Designing an antibody Fv against a VapC family toxin

An aspartate on a short loop between helices marks this site on the target, a VapC family toxin of a type II toxin-antitoxin system. Beside it lie aromatic side chains and a scattering of charges. Every structure and every verdict on binding here comes from computation, with nothing measured by experiment.

The target sequence is: MTVLVDSWCWIEYFIDGKAAAAIEKYLNEGMVFISVINLAEVYKFAILNKSEADADKMVRWMLANSFVIPVDATIALNAAKFNAKQKLGLGDSLIYESAKAHKLKLVTGDPGFKGMRDVEYLGR

The starting antibody is: VH: EVQLVESGGGVVQPGRSLRLSCAASGFTFSKVRMHWVRQAPGRGLEWVAVIGPEPPLDHYVDSVKGRFTISRDNSKNTLYLQMNSLRAEDTAVYFCASSRLSQSNPLTYWGQGTLVTVSS VL: DIQMTQSPSSLSASVGDRVTITCRASQSIDDRLNWYQQKPGKAPNLLIFAASNLHSGVPSRFSGSGSGTEFTLTISSLQPEDFAAYYCLQSYKYPRTFGQGTRLEIK

Heavy and light chain residues carry the prefixes H: and L:, target residues carry none, and numbering runs sequentially along each chain. At the start, that aspartate, D16, forms a salt bridge with H:R33, which also pairs with E24, and a hydrogen bond with L:Y94. In CDR-H2, H:P55 and H:L57 cover the helical patch around F14, K57, M58 and W61. H:L101 in CDR-H3 lies near A20 and A21, while L:D30 and L:R32 in CDR-L1 meet K18.

How do H:P55V, H:P56D, H:L57D and L:R32K affect the predicted favourability of binding? It goes down. The variant has no reliable pose, so its contacts are unknown. Aspartate at H:57 would put a negative charge where leucine touches F14, M58 and the acidic D54. That is a plausible cost, but the round cannot single out one replacement.

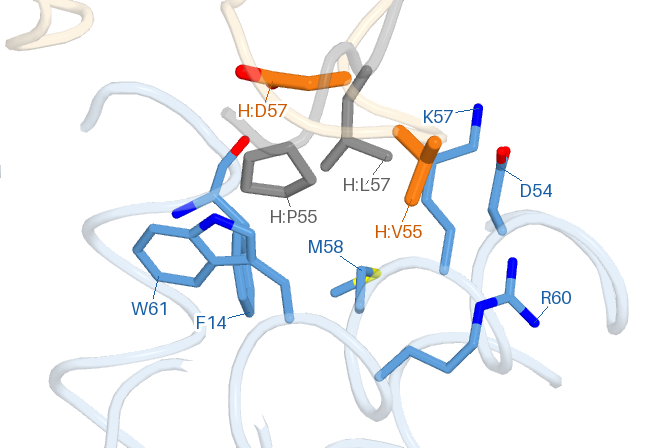
H:L57D and H:P55V laid onto the earlier pose near F14, D54, M58 and W61, with old side chains gray, new ones orange and target residues blue. Dashes in these pictures mark polar contacts in a single prediction; a bond that most other predictions lack is treated as absent in the text.

Would H:E54L, H:H59D, H:L101N and L:R96K make the binder better? Probably not; it looks worse, and the model cannot place it with confidence. Of the original residues, only H:L101 makes substantial contact, against Y13, D16, A20, A21 and E24. Polar asparagine may suit the alanines poorly, though the other replacements could also be responsible.

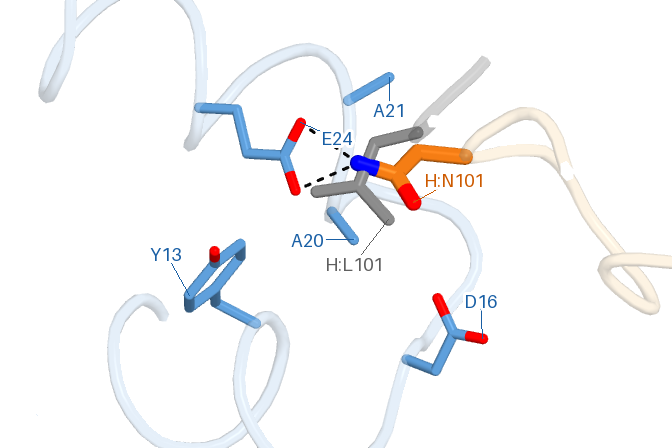
H:L101N with target Y13, D16, A20, A21 and E24.

Does H:L57I strengthen binding? Yes, in the prediction, and it becomes the best design so far. Isoleucine keeps leucine's contacts with K57 and M58 but leaves F14 and D54. Nearby, the backbones of H:E54 and H:P56 gain hydrogen bonds to Y13 and K57, and H:H59 settles against K50. Branching closer to the backbone may let the whole loop sit better.

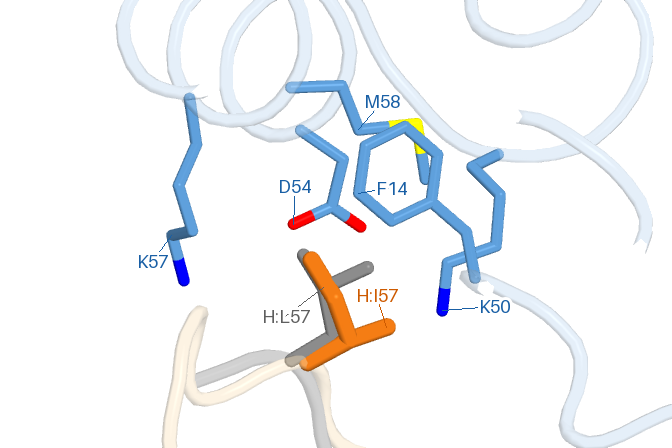
H:L57I with target F14, D54, K57 and M58.

Is H:H59Y predicted to help or hurt? It helps, and is carried forward. Histidine rests against K50; the longer tyrosine keeps that contact, reaches I15 and hydrogen-bonds to the backbone of F14. These gains seem to outweigh the loss of hydrogen bonds from H:N105 and L:R32 to the D16 backbone.

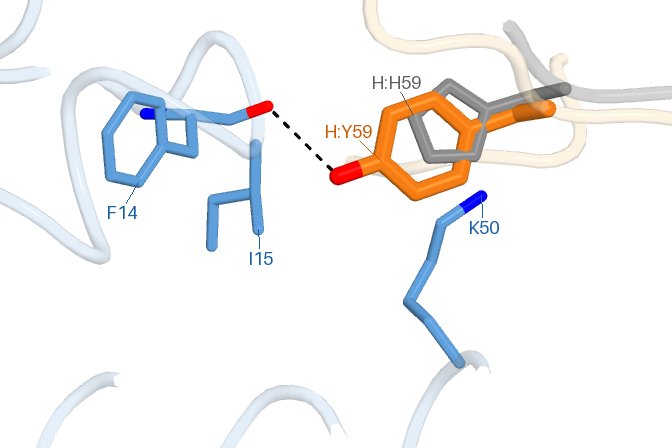
H:H59Y with target F14, I15 and K50.

What do H:E54G, H:P56E and L:Y92L do to the computed favourability of binding? It drops sharply, and no dependable pose emerges. H:E54 and H:P56 bond to Y13 and K57 through their backbones, while L:Y92 has no steady contact. Adding glycine and removing proline could loosen CDR-H2, but the cause is unresolved.

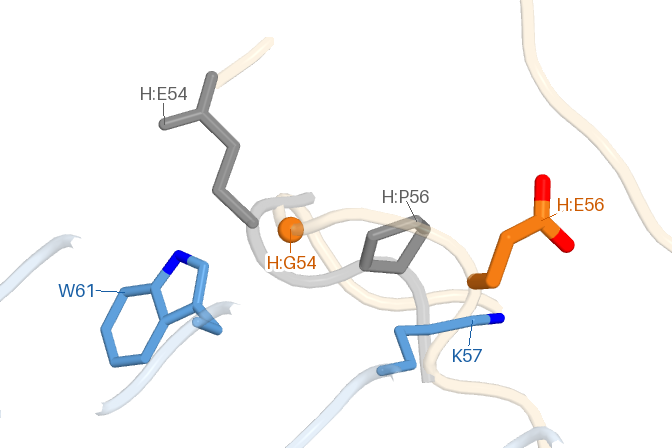
H:P56E and H:E54G laid onto the earlier pose near target K57 and W61.

Would H:L101W improve the binder? Probably not; it looks far worse, with no trustworthy pose. Leucine here fits against D16, A20 and A21. Since this replacement comes alone, the loss belongs to it, and a likely reading is that tryptophan's double ring is too bulky to lie against this helix.

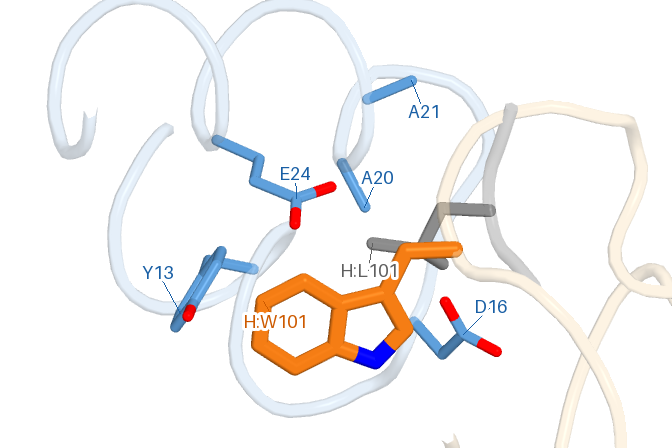
H:L101W with target Y13, D16, A20, A21 and E24.

Do H:P56E, H:R100N and H:L107F strengthen binding? No, predicted binding stays about the same, and they are not kept. Glutamate retains the backbone hydrogen bond to K57, which needs no particular side chain, but loses proline's packing there. Neither CDR-H3 position touches the target steadily, before or after. Elsewhere, L:D30 gains packing against K18.

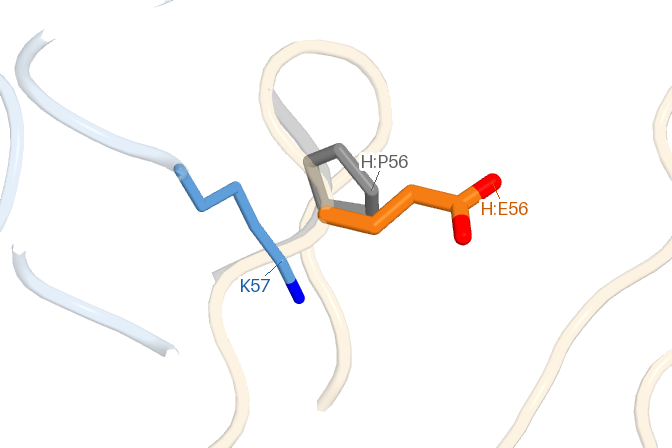
H:P56E with target K57.

Do H:G52L, H:Y59H and L:S91N help or hurt? They help in the model, giving a new best design so far. Where glycine makes no steady contact, leucine reaches F14 and D16. The restored histidine at H:59 keeps the F14 backbone bond and the I15 contact but leaves K50, and L:91 stays out of contact. H:N105 gains a hydrogen bond to D16 as H:L101 moves off it. Covering F14 with leucine is an appealing explanation, though it is not tested alone.

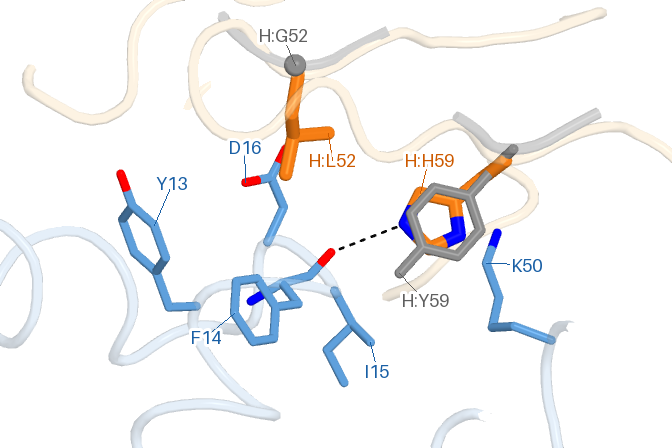
H:Y59H and H:G52L with target F14, I15, D16 and K50.

How does H:I57F affect the predicted favourability of binding? It goes down. Phenylalanine still touches M58 but contacts K50 in place of K57, and H:P56 loses both its packing and its backbone bond with K57. The larger ring seems to shift the loop, so being hydrophobic is not enough here.

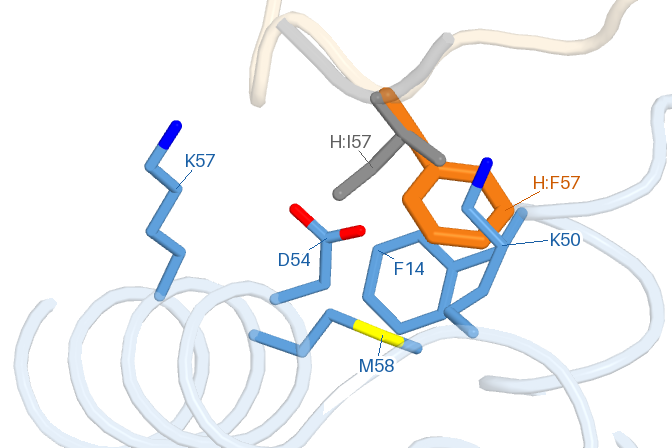
H:I57F with target K50, K57 and M58.

Would H:R33Y, H:L52D and H:P55V make a better binder? Probably not; it looks much worse, and its placement is uncertain. Tyrosine cannot reproduce the salt bridge from H:R33 to D16, aspartate would bring a like charge toward D16, and valine replaces the proline lying on F14, K57 and W61. Any of these could contribute.

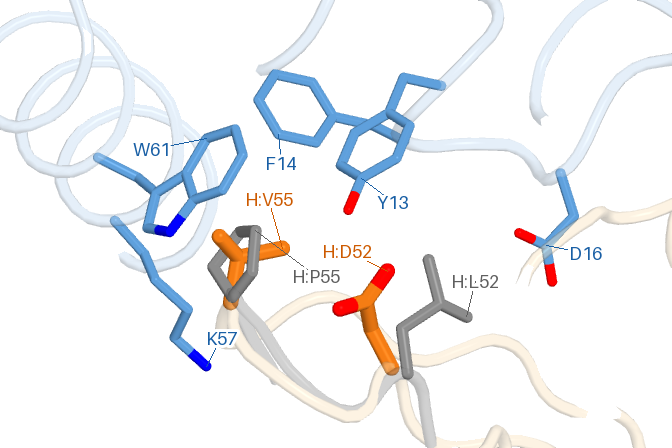
H:P55V and H:L52D laid onto the earlier pose near target F14, D16, K57 and W61.

Does L:H55Q strengthen binding? No, computed binding is essentially unchanged, and the histidine stays. This CDR-L2 position makes no steady target contact with either side chain, which fits the lack of effect.

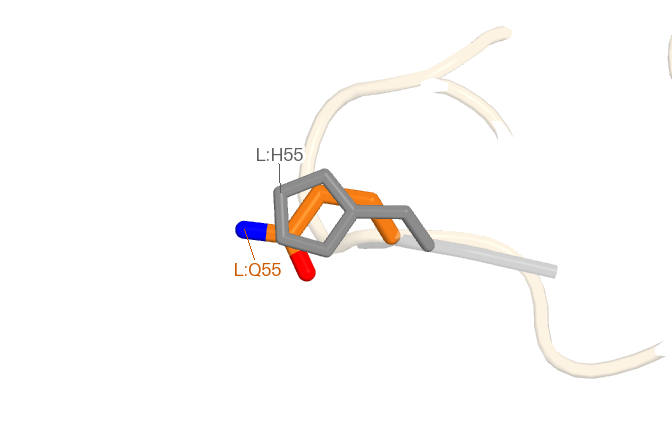
L:H55Q, with no target residue close enough to be drawn.

Are H:R33K, H:I57P, L:D30N and L:Y94F expected to help or hurt? They hurt badly, leaving no credible pose. Some look conservative, yet asparagine lacks the charge that pairs L:D30 with K18 and R124, and phenylalanine lacks the hydroxyl that L:Y94 offers D16. Lysine has less reach toward D16 than arginine, and proline could bend the loop beside K57 and M58. Their separate costs are unknown.

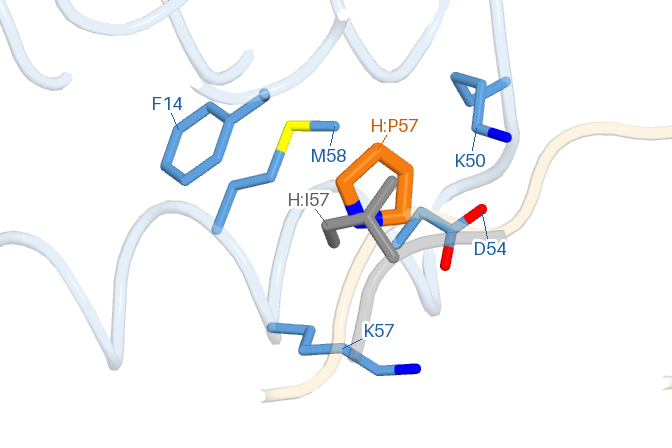
H:I57P laid onto the earlier pose near target F14, K57 and M58.

What happens to the modelled favourability of binding with H:E54R, H:L101Y and H:N105D? It falls. Arginine keeps the backbone bond to Y13 and adds a salt bridge with E24, a hydrogen bond to N28 and packing on W61. However, tyrosine loses leucine's contacts with A20, A21 and E24, and aspartate loses asparagine's bond to D16, perhaps through charge repulsion. CDR-H2 also rearranges, gaining some contacts while H:P55 and H:P56 let go of K57. The new contacts apparently do not make up for those lost.

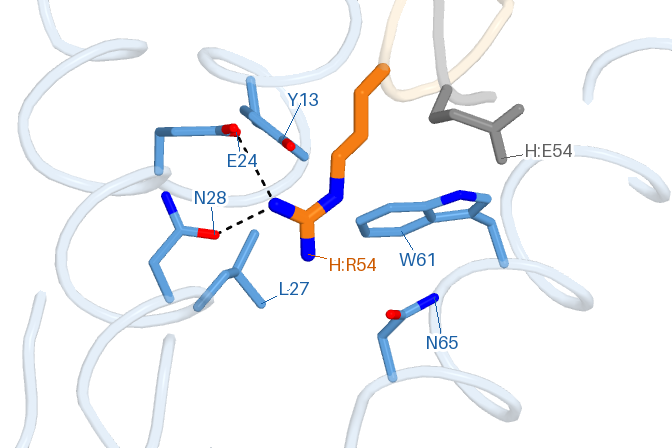
H:E54R with target Y13, E24, N28 and W61.

Would L:Y92L make the binder better? Probably not; it looks unchanged and is not kept. Tyrosine at this CDR-L3 position has no steady contact, and leucine only grazes D16 and K18, seemingly too lightly to matter.

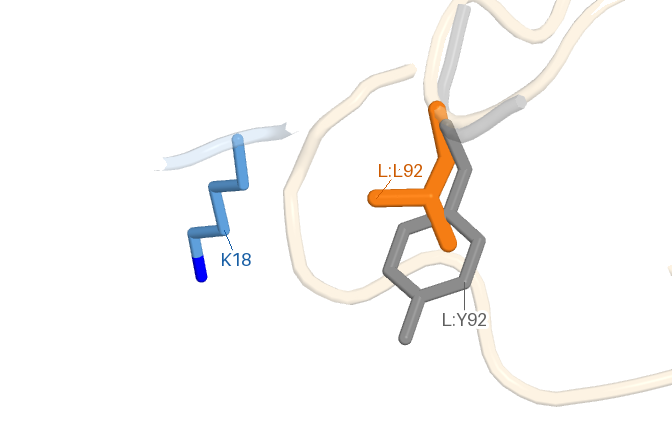
L:Y92L with target K18.

Do H:P53G, H:E54G, H:P56E and H:R100S strengthen binding? Yes, predicted binding improves, and they are kept. H:53 and H:100 remain out of contact. Glycine at H:54 gives up the Y13 bond and just brushes W61, while glutamate at H:56 keeps the backbone bond to K57 without proline's packing. H:R33 regains E24, H:I57 reaches F14, and H:P55 trades K57 for Y13. A more flexible loop may let these neighbours settle. Yet H:E54G and H:P56E also appear in a much poorer variant above, so their effect seems to depend on the surrounding sequence.

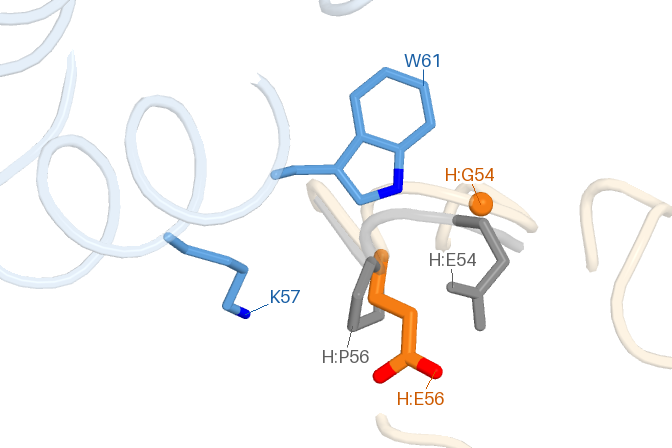
H:P56E and H:E54G with target K57 and W61.

This last variant is the best overall, predicted to bind far better than the start, with moderate confidence in its interface. It carries H:G52L, H:P53G, H:E54G, H:P56E, H:L57I, H:R100S and L:S91N.

Its sequence is: VH: EVQLVESGGGVVQPGRSLRLSCAASGFTFSKVRMHWVRQAPGRGLEWVAVILGGPEIDHYVDSVKGRFTISRDNSKNTLYLQMNSLRAEDTAVYFCASSSLSQSNPLTYWGQGTLVTVSS VL: DIQMTQSPSSLSASVGDRVTITCRASQSIDDRLNWYQQKPGKAPNLLIFAASNLHSGVPSRFSGSGSGTEFTLTISSLQPEDFAAYYCLQNYKYPRTFGQGTRLEIK

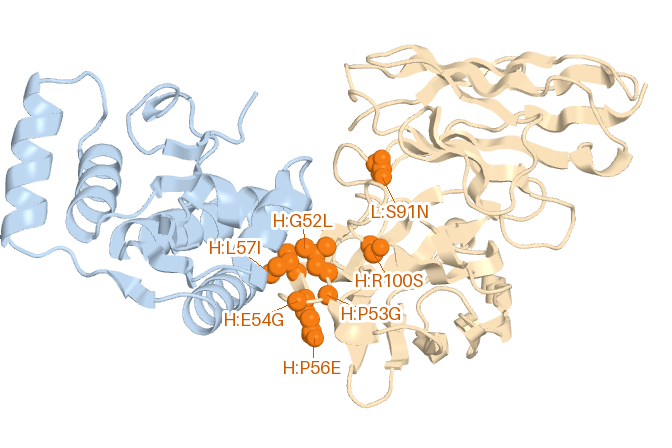
The final complex, with the target pale blue, the binder pale orange and side chains that differ from the start as orange spheres.

What does this target want from a binder? The predictions favour compact hydrophobic side chains on the patch formed by Y13, F14, K57, M58 and W61: leucine at H:52, proline at H:55 and isoleucine at H:57. Leucine at H:101 suits A20 and A21. Single replacements give the clearest evidence, with isoleucine beating leucine and phenylalanine at H:57, and leucine far ahead of tryptophan at H:101.

Around that patch, the favoured designs supply polar partners. H:R33 pairs with D16 and E24, H:N105 and L:Y94 hydrogen-bond to D16, and L:D30 pairs with K18 and R124 while L:R32 rests on K18. Histidine or tyrosine at H:59 can bond to the F14 backbone. The H:56 backbone holds K57, and H:D58 pairs with K50, although it sits close to the like charge of D54.

The predictions argue against large rings at H:57 and H:101. Less certainly, since those replacements come in groups, they argue against putting acidic residues beside D16 or on the hydrophobic patch, and against removing the partners of D16 and K18.